The target is acyl carrier protein from Verrucomicrobiaceae.

Target sequence: MAGFPRLRTDQPMPSASTPTPDRIRDLIDGQLIELSAGFGAEDDLFEAGLDSMAIMQLLLLIEENFGVEIPMGEVTRDNFHTTTAITRLVAEKQTA

Starting binder sequence: SMSEREVVRLIERYVELFEEFVRVGGGFTRRELLKAGRKLKDFVRRERRRFPRSKQLKRFIGRIDDLIDEVERNDDDDDERRRRRRRRRRR

Computed backbone of the complex, before any changes:
């Protein structure tokens, strides 16, 4: 297994940064699942192998990199099916 | 590579998230939750090979098993309904 992304044990609260589909793709590719070269912002992540385990890992990476905690009720297939959808969700939580 | 302390903290966070997935349920199917639980358990087993004296890693395996059992018990009615539908369609 490629492994679980590490959490920094003494890291201060991450500052908000701008989510983009490319940045979300970079968190996923190689760390959580393998994405094809040229995987685009509207390509289906579940067809590429994203599963509930990878989403758990991604939630922690989102907290670390973008400073937001996604409410569990919003962790849905529709919100996580593309890097564009994840980007919109993260950006929405940064402005709440 | 991560230290034992770092590994234990990481696994604790994943077990907490898995517990939330089991309790909220609405975003994931039973099959997805069981798969996640098995993958998490396999990860913890690999880390136990690096840290065989860790009592915390042993306890996490027990917690993951309990959550998997909870998933299996909570969805028995739905699984039974699917088996009944398959029997009818095989005619």
């Amino acid at each position: 297994m490629a492994g679980f992304p590490r959490l920094r044990t003494d890291q201060p609260m991450p500052s908000a940064s701008t989510p983009t589909p490319d940045r979300i793709r970079d968190l996923i590719d190689g760390q959580l699942i393998e994405l094809s070269a040229g995987f685009g912002a509207e390509d289906d992540l579940f067809e590429a192998g994203l599963d509930s385990m990878a989403i758990m890992q991604l939630l922690l990476l989102i907290e670390e990199n973008f400073g937001v905690e996604i409410p569990m009720g919003e962790v849905t297939r529709d919100n996580f099916h593309t890097t564009t959808a994840i980007t919109r969700l993260v950006a929405e939580k940064q402005t709440a | 590579s991560m230290s034992e302390r770092e590994v234990v903290r990481l696994i604790e966070r994943y077990v907490e998230l898995f517990e939330e997935f089991v309790r909220v349920g609405g975003g994931f199917t039973r099959r997805e939750l069981l798969k996640a639980g098995r993958k998490l358990k396999d990860f913890v087993r690999r880390e136990r090979r690096r840290f065989p004296r860790s009592k915390q890693l042993k306890r996490f395996i027990g917690r993951i098993d309990d959550l998997i059992d909870e998933v299996e018990r909570n969805d028995d009615d739905d699984d039974e309904r699917r088996r009944r539908r398959r029997r009818r369609r095989r005619r």

All structures and outcomes here are computed predictions rather than measurements, and real binding may differ.

The first variant makes the substitution G26A, in the loop between the binder's first and second helices, and the modelled interface improves. Glycine has no lasting contact with the target, whereas alanine rests its methyl group against the target's V75. That small hydrophobic contact probably explains the gain, perhaps helped by a less flexible loop. This variant becomes the working design.

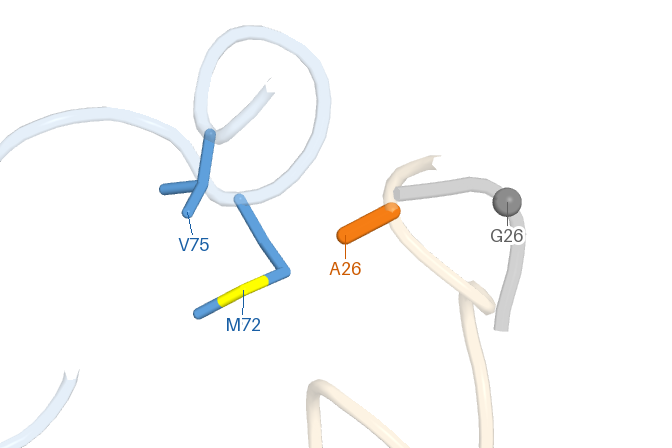
G26A beside the target's M72 and V75, with the old side chain in gray, the new one in orange and target residues in blue. Here and below, any dashes link polar atoms that lie close in one sampled model; the description keeps to bonds found in a majority of the models.

E32L, on helix 2, is computed to be strongly unfavorable. The glutamate forms a salt bridge with the target's R77 and a backbone hydrogen bond to its S52. With leucine, the binder cannot be placed reliably on the target, so there are no new contacts to interpret. Losing the charge that pairs with the arginine is a likely cause, and E32 stays.

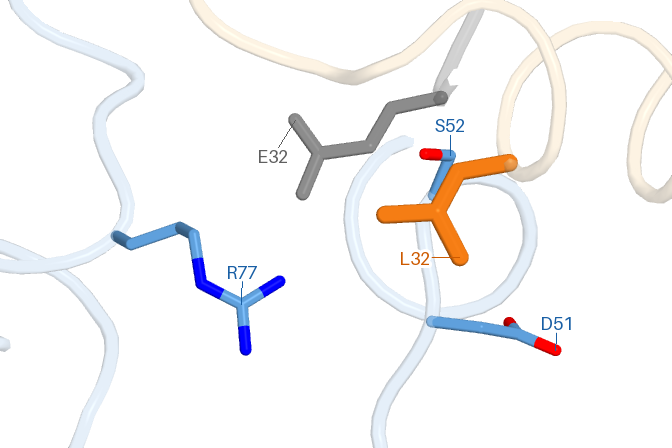
E32L with the target's D51, S52 and R77.

Combining E20K on helix 1 with F43A on helix 2 gives a variant that outperforms the working design in silico. K20 lies against the target's M72, as the glutamate did, and adds a salt bridge to its E69. A43 meets the target's F4, where the phenylalanine had no consistent contact, and the binder's L10, I11 and L40 pick up F4 too. The smaller side chain may make room for that ring between the helices. Either change could be responsible, and both are carried forward.

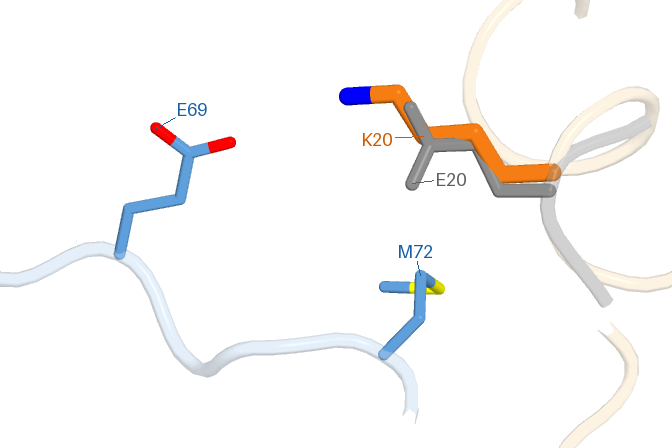
E20K near the target's E69 and M72.

With F18H on helix 1, the design is expected to be a much weaker binder. Phenylalanine only grazes the target's M56 and histidine sits more fully against it, so the contacts do not explain the loss. A polar ring may be a poor neighbor for methionine, or the binder may need the phenylalanine for its own core. F18 is retained.

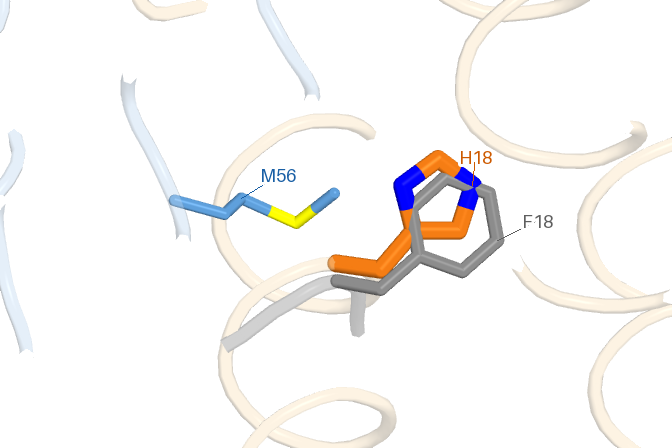
F18H next to the target's M56.

The next variant pairs M2F, near the binder's N terminus, with L17M on helix 1, and it underperforms in silico. F2 leans on the target's R6, which methionine only brushed, while M17 keeps the leucine's contacts with target residues M56, L59 and L60. Elsewhere, the binder's G27 gains a main-chain hydrogen bond with the target's V75, but its L10 loses the target's F4. That loss may outweigh the gains, though it cannot be assigned to one substitution. Neither is kept.

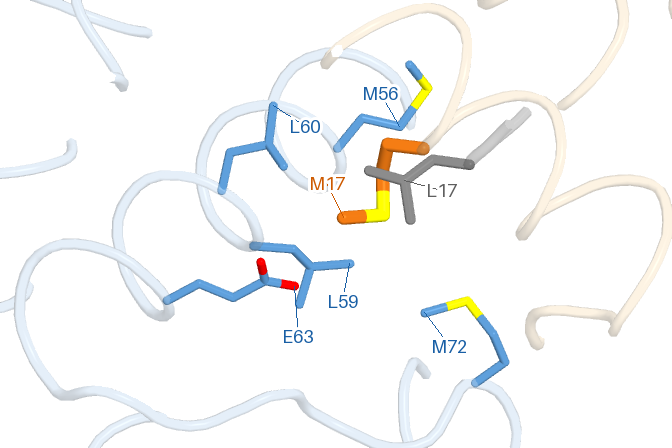
L17M among the target's M56, L59, L60, E63 and M72.

L10V on helix 1, together with R91Q at the binder's C terminus, is computed to be favorable. Valine touches the target's F4 and L7 just as leucine did, and neither residue at position 91 engages the target persistently, so the contacts offer no clear reason. The shorter side chain might fit better, or trimming positive charge from the arginine-rich tail might help. Both substitutions enter the working design.

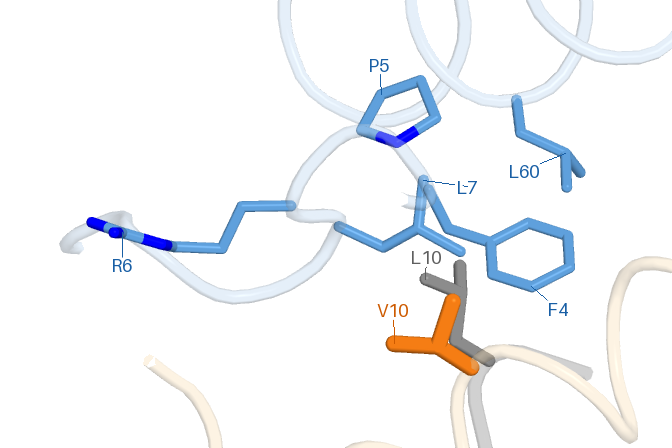
L10V with the target's F4, P5, R6, L7 and L60.

When L17E is introduced, the modelled interface deteriorates sharply. The glutamate occupies the leucine's place against the target's M56, L59 and L60, which puts a carboxylate on a hydrophobic patch and close to the target's E63. The cost of stripping water from the charge is probably compounded by repulsion. A new contact between the binder's Y14 and the target's P5 does not compensate, and L17 remains.

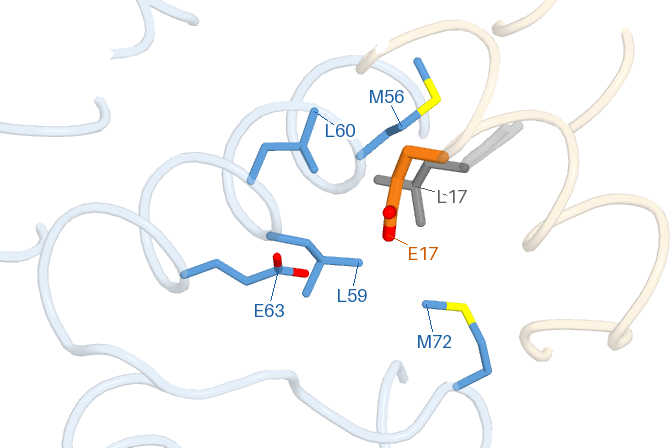
L17E amid target residues M56, L59, L60, E63 and M72.

F28M, in the loop between the helices, is expected to give a weaker binder. The phenylalanine spans the target's S52, I55 and V75, while methionine reaches only S52 and I55. Its neighbors also slip: the binder's A26 leaves the target's V75, E32 loses its hydrogen bond to the target's S52, and A36 comes off the target's M53. The rigid ring seems to seat this whole region in a way that a flexible chain cannot, and the working design keeps it.

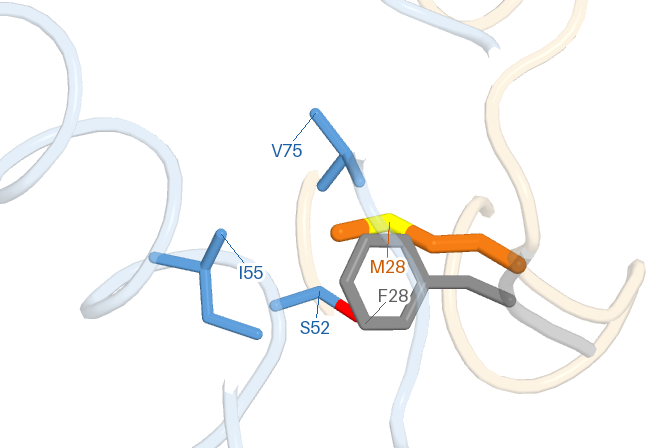
F28M beside the target's S52, I55 and V75.

E32T underperforms in silico by a wide margin. Threonine still touches the target's S52, but the hydrogen bond to it and the salt bridge to the target's R77 are gone. Binder residues R13, A26 and A36 also lose their respective contacts with the target's E64, V75 and M53. Since a polar residue fails here as leucine did, the glutamate's charge and reach appear to be what matter. The substitution is dropped.

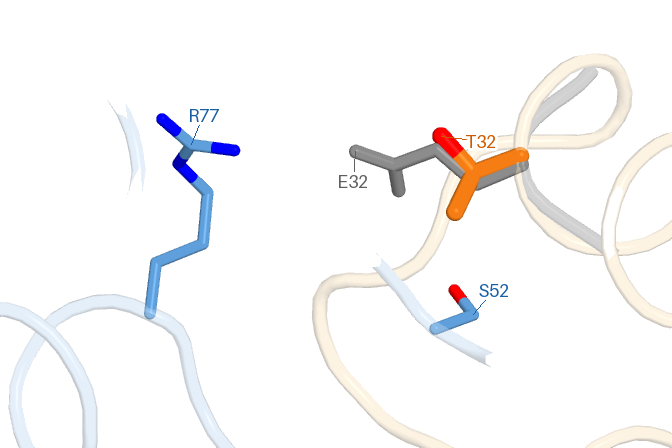
E32T with the target's S52 and R77.

A variant carrying F21I on helix 1 and A36S on helix 2 is computed to be highly unfavorable. F21 covers the target's M56, L59 and M72, of which isoleucine retains only M56. Serine exchanges the alanine's packing for hydrogen bonds to the target's S52 and the backbone of its M53. Meanwhile, the binder's R13 loses the target's L7 and E64, and A26 loses the target's V75. Reduced hydrophobic coverage at position 21 is a plausible cause, but the serine may share the blame. Both are discarded.

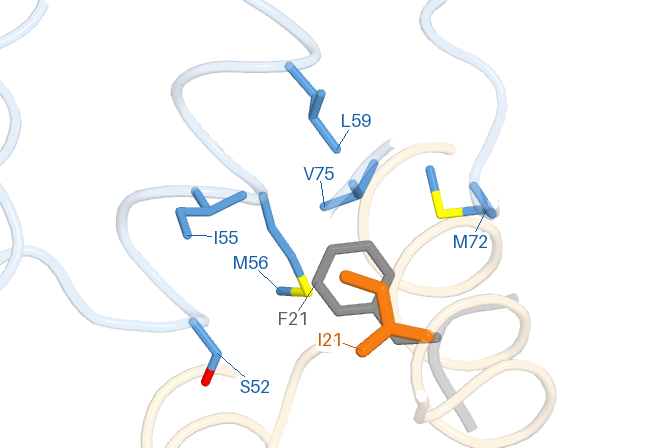
F21I among the target's S52, I55, M56, L59, M72 and V75.

The modelled interface deteriorates with the pair R9D and A36V. On helix 1, aspartate removes a positive charge that sat near the target's R8, but finds no regular partner of its own. V36 keeps the alanine's contacts with the target's S52 and M53 and extends to M56, and the binder's L17 gains the target's M72. However, the binder's V10 and I11 lose the target's F4, and L40 loses the target's M53. Extra bulk at position 36 may shift the helices, although the aspartate's role cannot be separated out. The working design is unchanged.

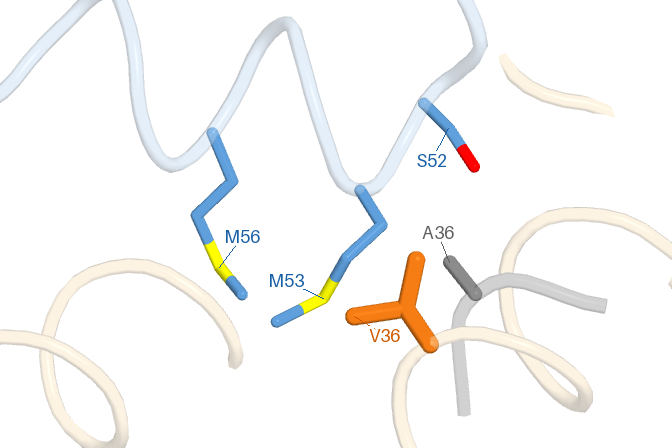
A36V near the target's S52, M53 and M56.

Y14A and V24L, both on helix 1, yield what is expected to be a far weaker binder. The tyrosine reaches from the target's F4 to its M56, Q57 and L60, whereas alanine only skims M56 and L60. L24 meets the target's M72 as valine did. The binder's L40 gains the target's M56, but R13 loses the target's L7 and E64, and E47 loses the target's F4. A gap left at position 14 is the more obvious suspect, though the pair does not isolate it. Neither change is adopted.

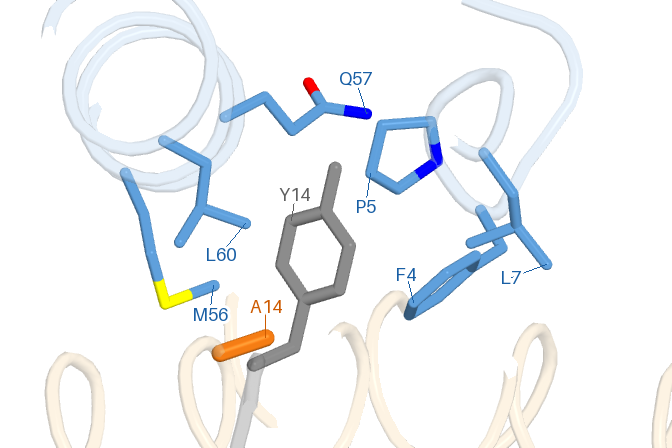
Y14A with target residues F4, P5, L7, M56, Q57 and L60.

R9Q performs about the same as the working design in silico. Glutamine removes the like-charge approach to the target's R8 and makes only glancing contact with its T9. The repulsion presumably costs little, perhaps because long, flexible arginines can move apart. R9 is left in place.

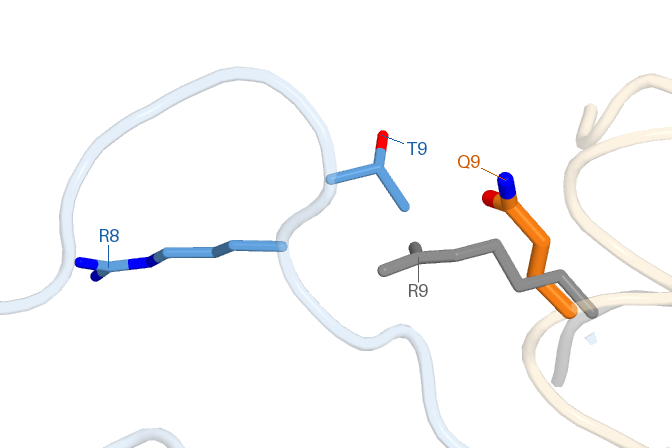
R9Q beside the target's R8 and T9.

With Y14L, the design is expected to be a stronger binder. Leucine preserves the tyrosine's contacts with the target's F4, M56, Q57 and L60, although the binder's L40 no longer reaches F4. The contacts alone do not account for the gain, but they suggest that neither the ring nor the hydroxyl is needed. A medium-sized aliphatic side chain may fit this mostly nonpolar site more comfortably, while filling space that alanine leaves open. L14 joins the working design.

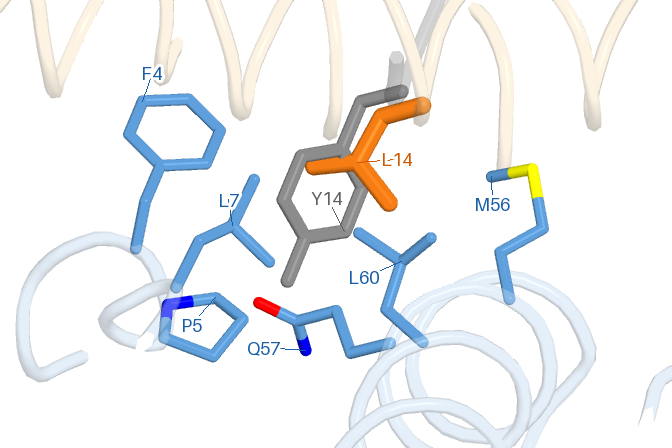
Y14L among the target's F4, P5, L7, M56, Q57 and L60.

I11A, on helix 1, is computed to be roughly neutral. Alanine still touches the target's F4, as isoleucine did, and the binder's V7 now meets that ring as well. Neighboring side chains seem able to make up for the lost bulk. With no clear gain, I11 stays.

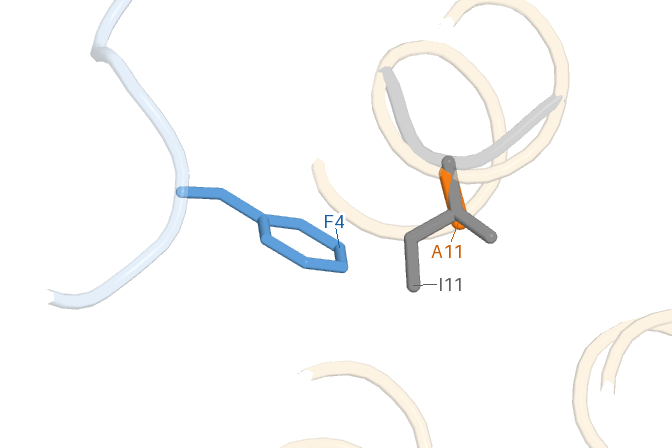
I11A next to the target's F4.

R13M, also on helix 1, underperforms in silico. Arginine lies against the target's L60 and forms salt bridges with its E63 and E64. Methionine keeps L60 and adds the target's L7, but it cannot pair with the glutamates. The added hydrophobic contact is apparently worth less than the charge, so the working design retains R13.

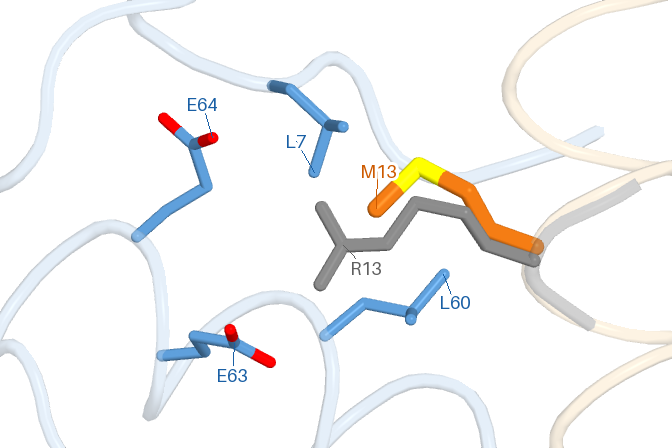
R13M with the target's L7, L60, E63 and E64.

Making M2L and F18Y together leaves the modelled interface about as good as before. L2 only brushes the target's P5 and R6, where methionine rested on R6, and Y18 contacts the target's M56 just as phenylalanine does in the working design. Unless the two effects cancel, position 18 seems to tolerate tyrosine much better than histidine, perhaps because the large six-membered ring is preserved. Neither substitution is carried forward.

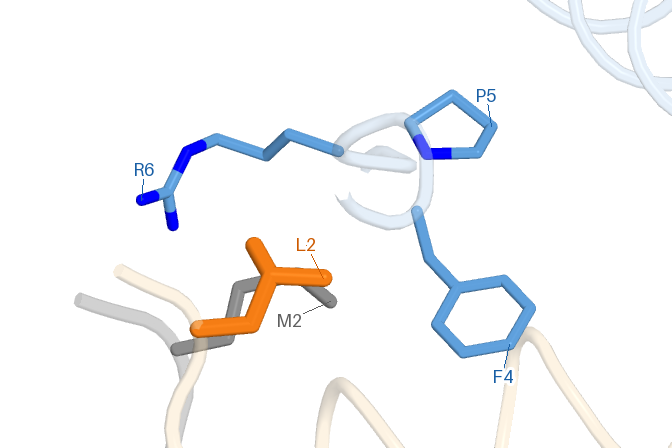
M2L near the target's F4, P5 and R6.

K20Y is computed to be markedly unfavorable. Tyrosine maintains contact with the target's M72 but gives up the salt bridge to its E69. Although the binder's L17 gains M72, its F21, V24 and A26 lose the target's L59, M72 and V75, respectively. The missing charge and a bulky ring that displaces its neighbors could both contribute. This is consistent with lysine having helped in the earlier pairing with F43A, and K20 is kept.

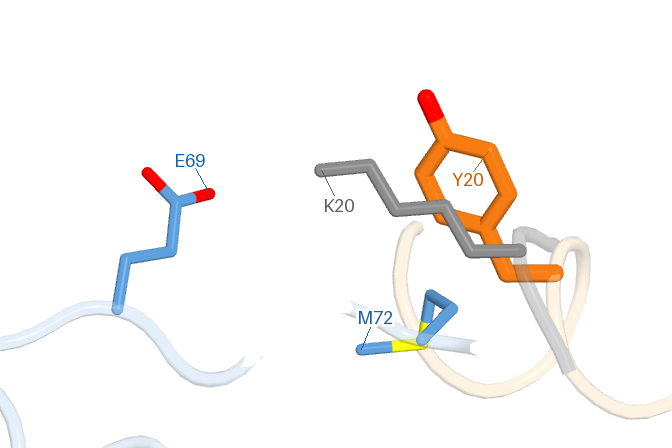
K20Y beside the target's E69 and M72.

The charge reversal E32K is expected to produce a much weaker binder. Lysine places a positive charge near the target's R77, turning a salt bridge into a likely repulsion, and the hydrogen bond to the target's S52 disappears. The binder's F21 and A26 lose the target's V75, and V24 loses the target's M72. New contacts from A26 to M72 and from the binder's L40 to the target's F4 do not rescue it. As with leucine and threonine, the result points to a need for negative charge here, and E32 remains.

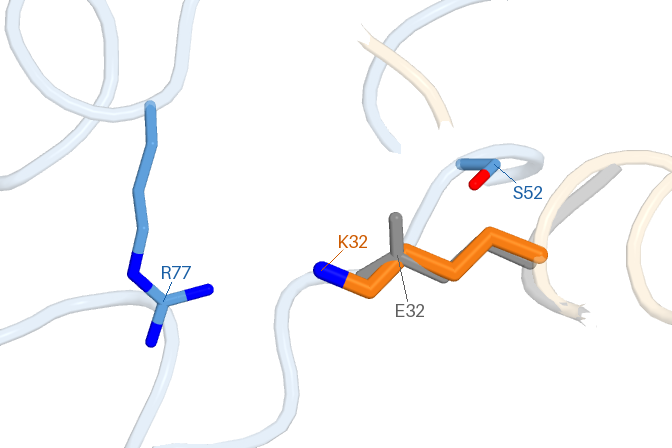
E32K with the target's S52 and R77.

The best design overall is the one reached with Y14L, which also carries L10V, E20K, G26A, F43A and R91Q. It far outperforms the starting design in silico, and its interface is predicted with confidence.

Final binder sequence: SMSEREVVRVIERLVELFEKFVRVGAGFTRRELLKAGRKLKDAVRRERRRFPRSKQLKRFIGRIDDLIDEVERNDDDDDERRRRRRRRRRQ

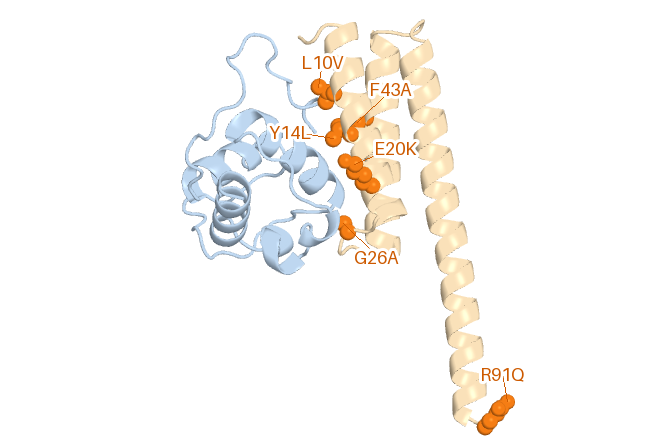
The whole final complex, with the target in pale blue, the binder in pale orange and the side chains that differ from the start as orange spheres.

Against this target, the predictions favor a hydrophobic face on helix 1 that covers the target's M56, L59, L60 and M72. On the binder, that means leucine at 14 and 17 and phenylalanine at 21, with F18 and V24 alongside. Fit seems to count for more than bulk, since leucine does better than tyrosine at 14. The target's F4 is met by the binder's V10, I11, L14 and A43, and modest side chains appear to suit this end, although the changes at 10 and 43 each came with a partner. In the binder's loop, alanine at 26 and phenylalanine at 28 are preferred against the target's V75, with F28 also covering its S52 and I55.

Around this nonpolar center, the predictions favor complementary charges. The clearest case is the binder's E32 opposite the target's R77, where every replacement tried is computed to be very costly. R13 pairs with the target's E63 and E64, and K20 with its E69. K39 also bridges to the target's D51, though its contribution is untested. Binder positions 9 and 11 look more forgiving.

The predictions argue against removing or reversing the paired charges, placing an acid at binder position 17 or histidine at 18, and trading the ring at 28 for methionine. They also suggest caution with alanine at 14, isoleucine at 21 and anything larger than alanine at 36, although that evidence comes only from variants with two substitutions.